# Substitutions in a minibinder against SsrA-binding protein

Target, SsrA-binding protein: MPARETVQGPELKIVATNRRAWYEYEILDSFEAGIALLGPEVKSLRDGRANLTDAYALVRRGQAYLVGAHISPYAQAARDNPDPRRERKLLLHKAEIERIERKVQEKGLTLVPLEFYFKNGRAKVRLGVARGKRRYDKRETIRRREQDREMQRATRGRGRYGG

Starting minibinder, 69 residues: QSFEDALFQYRALMQSAADDGDPEQFLLVYRRFKKFARKNAKEYPENAELAEQAERFAARQMKKFKESQ

Co-folded model of the target and the binder:
Amino acid sequence: MPARETVQGPELKIVATNRRAWYEYEILDSFEAGIALLGPEVKSLRDGRANLTDAYALVRRGQAYLVGAHISPYAQAARDNPDPRRERKLLLHKAEIERIERKVQEKGLTLVPLEFYFKNGRAKVRLGVARGKRRYDKRETIRRREQDREMQRATRGRGRYGG
Amino acid sequence: QSFEDALFQYRALMQSAADDGDPEQFLLVYRRFKKFARKNAKEYPENAELAEQAERFAARQMKKFKESQ
């Protein structure tokens, strides 16, 4: 949080971040969305017990949903905890949903959650319009080199595909 | 890591100022963000690619914010 003396604004507390998204995508735009949570989920989220890795959002029949996000069970809720990976409705104005839908129809774009945060006491999701990076990222080179070594032992001379 | 955490905080504040229609706050956060990103990329070259991506994102947000005024 910046120093309160020079920056005035709503109280905003980030509780989970999709760090991998910034490495896998170019983020072209973002939108704030509300999210429909159950009581135990709100409590777990306040504790930062959530994971957005590999989560995504989609629009279905004019509604937005967050898929694959994990919000851990809240211990004090015991058997009342929902499925940690349940699909969750995102709260956006209709015009925003329509704009997002048009943007993600463009080739190579997807909608990814960037962070969970609380803003003025309410849970929010920052959604990113993301372009995948297809330039054959070399950070995965170690895994590829190990696979290539095994292929070279068994299948030397086999042609390469793609990339 | 604290560099990435700071980038996320700057982005969130910049976007929140845009959502609230607060140009003074948006510009303040935008300027601080750019200074932070440039300084960090110079001091820690391993952060340069992420800092450049963050600057591109910020430039797109500035353009969007100006169009909404």

The site spanned a helical patch of the target bearing Arg19, Trp22 and Tyr23, and strands carrying Glu26 through Ser30, Glu115, Lys119 and Arg126. The starting binder met it mainly through helices 1 and 3. Nothing here was measured; every structure and outcome was a computed prediction.

## Phe57 to Leu

Changing Phe57 to Leu in binder helix 3 made predicted binding weaker. The phenyl ring had rested against the target's Trp22, Ile27 and Ser30, whereas leucine reached Trp22 and Asp29. The binder's Arg56 also lost its salt bridge to target Glu26, and new contacts elsewhere did not compensate. The smaller, branched side chain probably covered this surface less well.

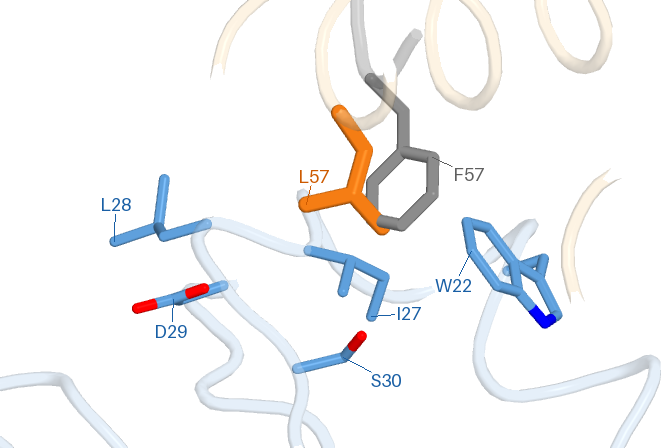
Phe57 to Leu is shown near target Trp22, Ile27, Asp29 and Ser30, with the old side chain gray, the new one orange and target residues blue. These views use one predicted model apiece and draw its polar contacts as dashes; only those that persist from model to model count as bonds in the text.

## Ser16 to Tyr

Grafting Ser16 to Tyr onto the working design improved its modelled grip. On helix 1, serine had offered only a hydrogen bond to target Lys119. Tyrosine instead lay against the target's Pro10, Leu12 and Lys119, plausibly burying nonpolar surface beyond serine's reach. This candidate became the working design.

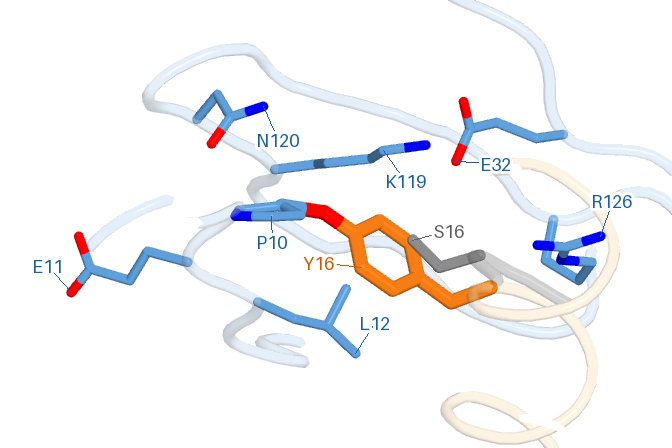
Ser16 to Tyr is shown with target Pro10, Leu12 and Lys119.

## Phe57 to Trp

When introduced into this binder, Phe57 to Trp severely impaired predicted binding. In the working design, phenylalanine sat against target Trp22, Ile27 and Asp29. With tryptophan, the binder could not be placed reliably, so crowding by the larger indole was only a possible explanation.

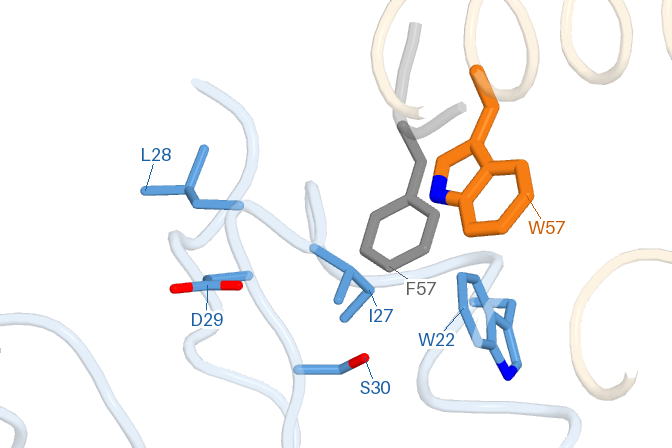
Phe57 to Trp appears beside target Trp22, Ile27 and Asp29.

## Asp20 to Tyr

The Asp20 to Tyr candidate was predicted to bind less strongly than the working design. This helix 1 aspartate had formed a salt bridge with target Lys119. Tyrosine touched the target's Pro10 and Lys119 and hydrogen-bonded to Glu32 and Lys119, but the binder shifted and helix 3 gave up some packing. Those losses may have outweighed the added contacts, and Asp20 stayed.

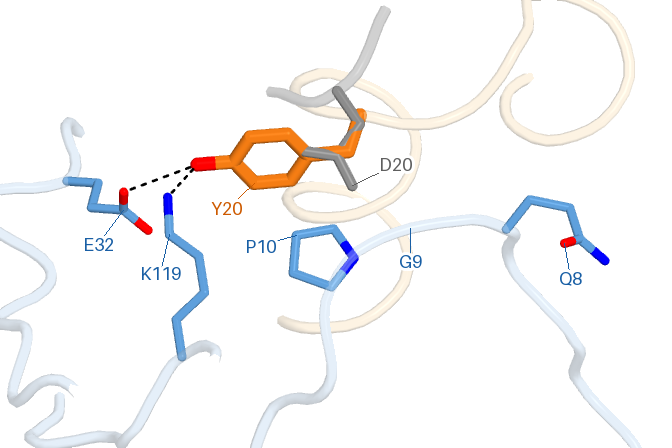
Asp20 to Tyr is shown near target Pro10, Glu32 and Lys119, with the old binder laid onto the new pose.

## Phe8 to Lys

Phe8 to Lys was predicted to be highly detrimental. The helix 1 ring had nestled against target Thr17, Arg19 and Trp22, and the lysine candidate gave no dependable complex. A flexible cation was probably a poor replacement for an aromatic face, especially beside a target arginine.

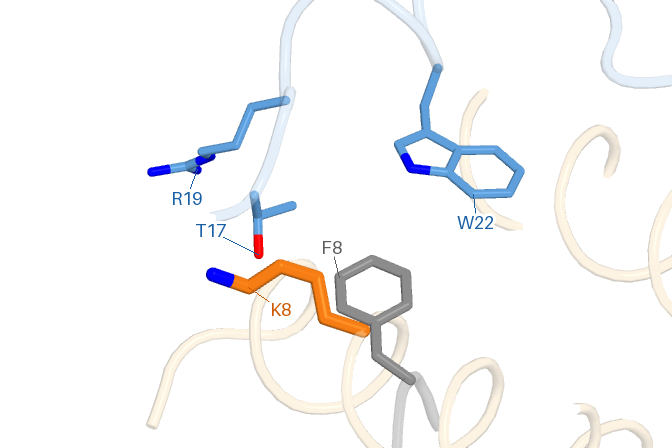
Phe8 to Lys appears with target Thr17, Arg19 and Trp22.

## Phe57 to Tyr

Phe57 to Tyr made essentially no difference to predicted binding. Tyrosine kept the contacts with target Trp22 and Ile27, trading the one with Asp29 for a hydrogen bond to Ser30. Together with the leucine and tryptophan results, this suggested that a single six-membered aromatic ring suited the space. The working design kept phenylalanine.

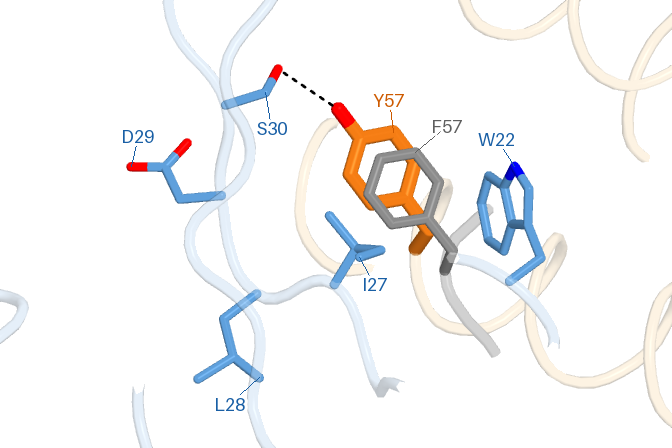
Phe57 to Tyr is shown with target Trp22, Ile27 and Ser30.

## Arg56 to Leu

Putting Arg56 to Leu into the working design greatly loosened its computed grip. Arginine had linked helix 3 to target Glu26 through a salt bridge, which leucine cannot form. The candidate's placement was uncertain, but the missing charge pair was a likely cause.

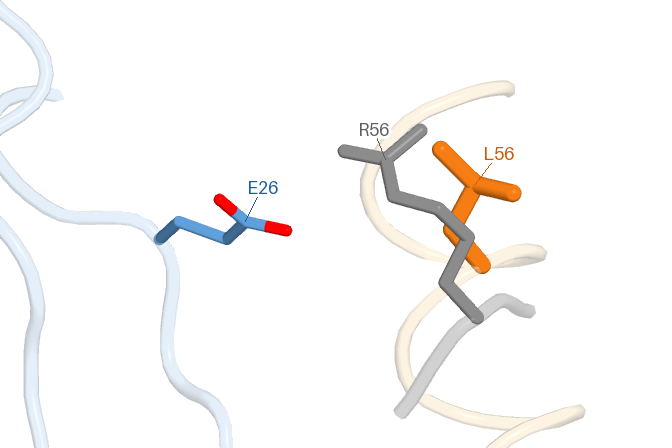
Arg56 to Leu appears beside target Glu26.

## Gln15 to Trp

Introduced into helix 1, Gln15 to Trp sharply impaired predicted binding. Glutamine had hydrogen-bonded to target Ser30 and leaned on Arg126. Tryptophan kept both interactions and also reached the target's Trp22, Leu114 and Glu115. Elsewhere, binder Phe57 lost contact with target Asp29, and binder Lys64 came near the similarly charged target Arg99. The bulky ring may have strained the fit, though the contacts did not explain so large a loss.

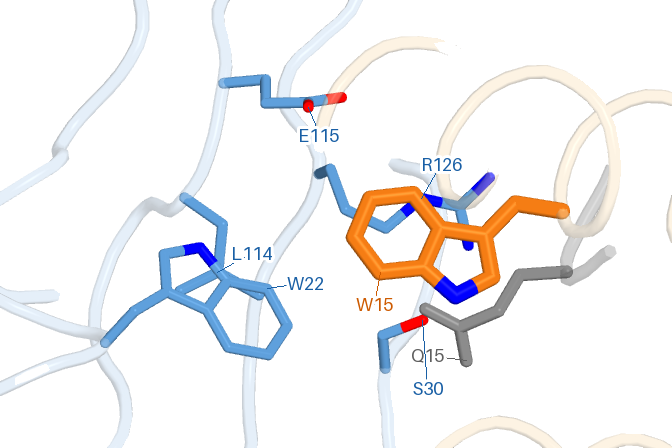
Gln15 to Trp is shown among target Trp22, Ser30, Leu114, Glu115 and Arg126.

## Tyr16 to Arg

The Tyr16 to Arg candidate was expected to bind far less strongly than the working design. Where tyrosine had covered target Pro10, Leu12 and Lys119, arginine only grazed Leu12. The salt bridge between binder Asp20 and target Lys119 also disappeared. Lost packing and a positive charge near that lysine probably both contributed.

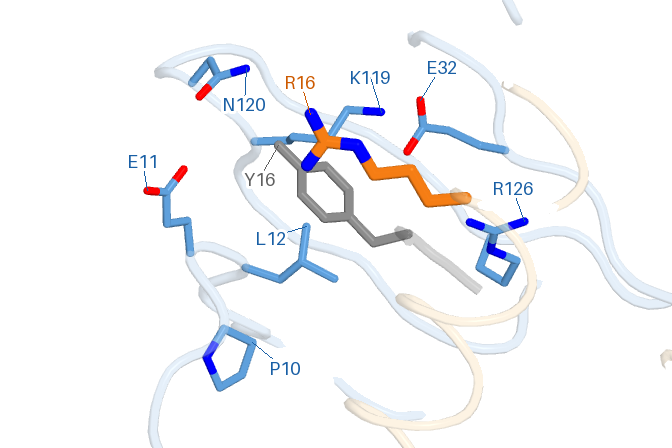
Tyr16 to Arg appears with target Pro10, Leu12 and Lys119.

## Gln1 to Ala

Applied to the binder's N-terminus, Gln1 to Ala was predicted to be roughly neutral. Glutamine had only brushed target Arg19, and alanine made no lasting contact, so little seemed to be at stake. The substitution was not carried forward.

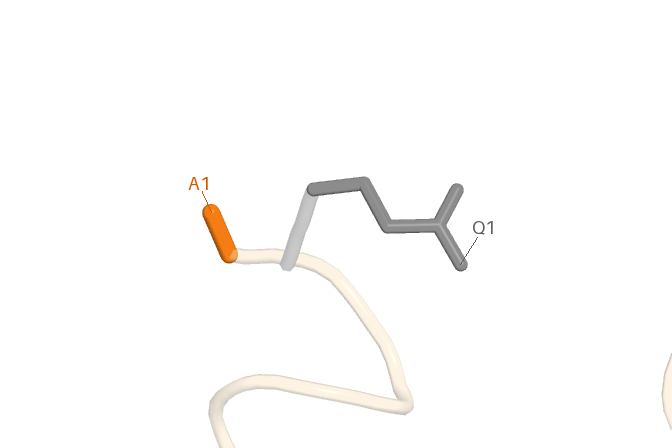
Gln1 to Ala is shown with the old binder laid onto the new pose and no target residue close enough to draw.

## Arg32 to Val

Arg32 to Val, in binder helix 2, made computed binding weaker. Neither side chain touched the target consistently, so the contacts offered no explanation. Valine's low helix propensity was one possible cause.

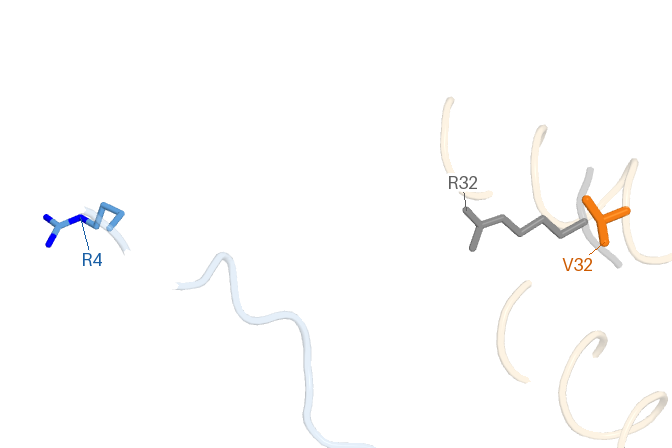
Arg32 to Val appears with target Arg4.

## Arg60 to Tyr

Grafting Arg60 to Tyr onto the working design greatly loosened its predicted grip. From helix 3, arginine had formed a salt bridge with target Glu26, hydrogen-bonded to the backbone of Ile27 and Leu28, and lain against Leu28. No trustworthy arrangement emerged with tyrosine, probably because it lacks arginine's charge and spread of hydrogen-bond donors.

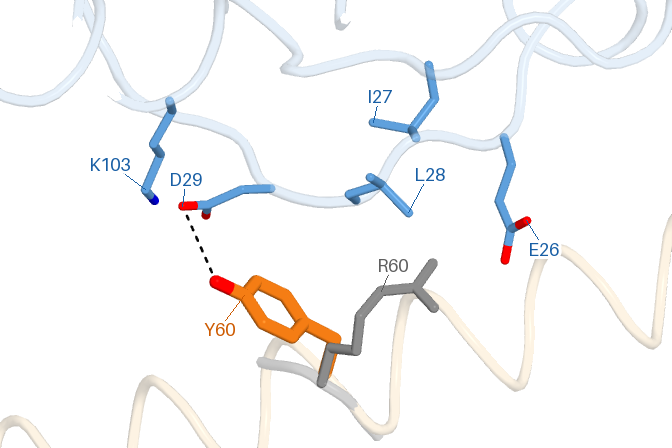
Arg60 to Tyr is shown with target Glu26 through Asp29 and Lys103.

## Arg60 to Gln

When introduced into this binder, Arg60 to Gln severely impaired modelled binding. The shorter, neutral side chain merely skimmed target Glu26, Ile27 and Leu28, and binder Asp20 lost its salt bridge to target Lys119. Polarity alone apparently could not replace arginine's reach and charge.

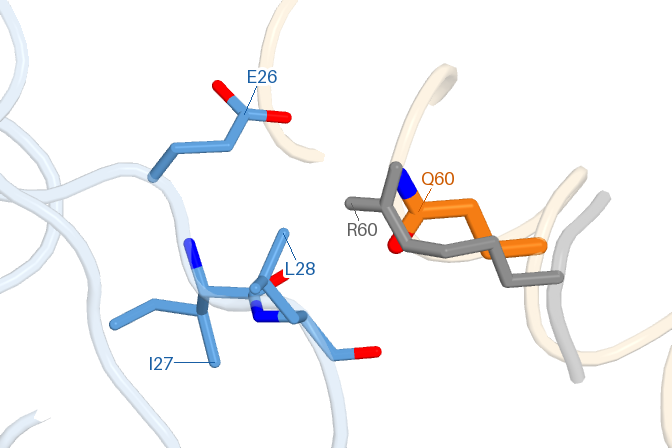
Arg60 to Gln appears beside target Glu26, Ile27 and Leu28.

## Asn47 to Asp

The Asn47 to Asp candidate was predicted to bind more strongly than the working design. This helix 3 asparagine had no persistent partner on the target, whereas aspartate formed a salt bridge with target Arg145. The binder's Tyr16 and Gln53 also gained contacts with target Ile14 and Glu26, respectively. Adding a complementary charge without extra bulk plausibly helped, and Asp47 joined Tyr16 in the working design.

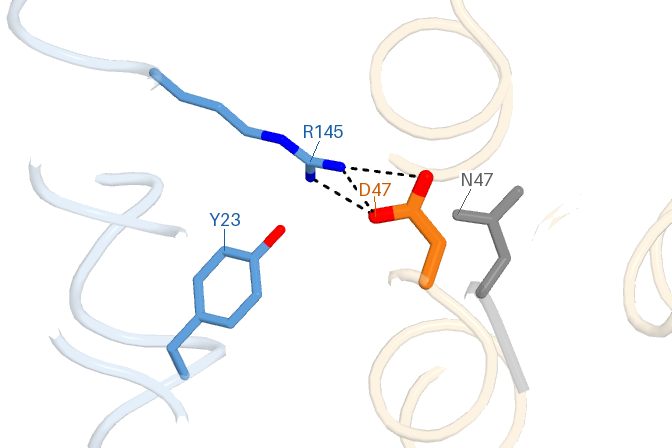
Asn47 to Asp is shown near target Tyr23 and Arg145, with the old binder laid onto the new pose.

## Ala12 to Thr

Applied to helix 1, Ala12 to Thr was predicted to be beneficial. Alanine had made only glancing contact with target Ile14 and Glu115, while threonine settled against Leu12. The pose shifted, and binder Phe8 left target Arg19 and met Leu12 and Ile14. Binder Glu4 gained packing against target Arg19 but lost its hydrogen bond to Tyr23, and binder Asp5 lost its salt bridge to Arg19. Better nonpolar packing along the target strand may have outweighed these polar losses. The substitution was kept.

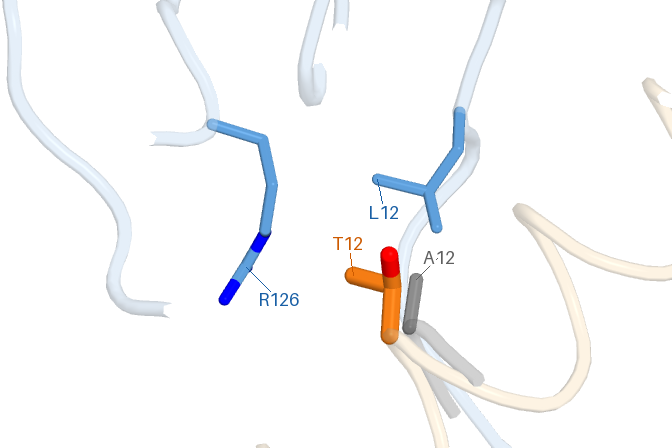
Ala12 to Thr is shown near target Leu12 and Arg126, with the old binder laid onto the new pose.

## Gln9 to Arg

Gln9 to Arg made predicted binding weaker. This helix 1 glutamine had rested against target Leu12 and hydrogen-bonded to its backbone, but arginine found no stable partner. Binder Gln15 also lost hydrogen bonds to target Arg126 and the Ser30 backbone. Gln9 probably helped seat the helix, and it was retained.

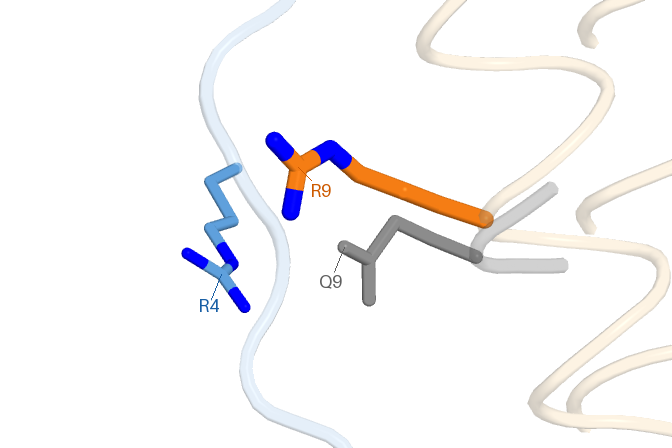
Gln9 to Arg is shown near target Arg4, with the old binder laid onto the new pose.

## Ser16 to Tyr, Asn47 to Asp and Ala12 to Thr together

The best design carried these three substitutions and was predicted to bind far better than the start, in a confidently modelled complex.

Final sequence: QSFEDALFQYRTLMQYAADDGDPEQFLLVYRRFKKFARKNAKEYPEDAELAEQAERFAARQMKKFKESQ

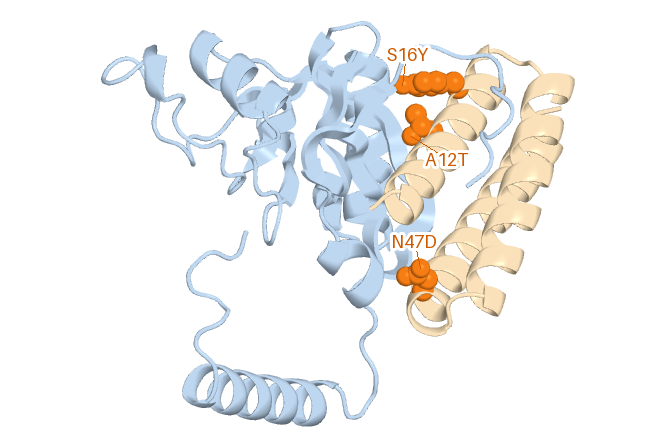
The whole final complex is shown with the target pale blue, the binder pale orange and the side chains that differ from the start as orange spheres.

## What the target wanted from a binder

On binder helix 1, the predictions favored aromatic rings at positions 8 and 16, with threonine at 12 between them. In the final complex these covered the target's Pro10, Leu12 and Ile14, with Phe8 also reaching target Tyr117 and Tyr16 reaching target Lys119. Glutamines at binder positions 9 and 15 supplied hydrogen bonds to the target's strands.

On helix 3, they favored arginines at 56 and 60 facing target Glu26, the latter also bonding to the strand backbone, and phenylalanine or tyrosine at 57. Aspartate was preferred to asparagine at 47, although its salt bridge to target Arg145 did not persist in the final complex.

The predictions disfavored replacing either of those arginines, putting positive side chains at binder positions 8, 9 or 16, and using tryptophan at 15 or 57. Leucine at 57, tyrosine at 20 and valine at 32 carried smaller predicted costs. As positions 15 and 20 showed, a larger side chain touching more of the target did not by itself improve predicted binding.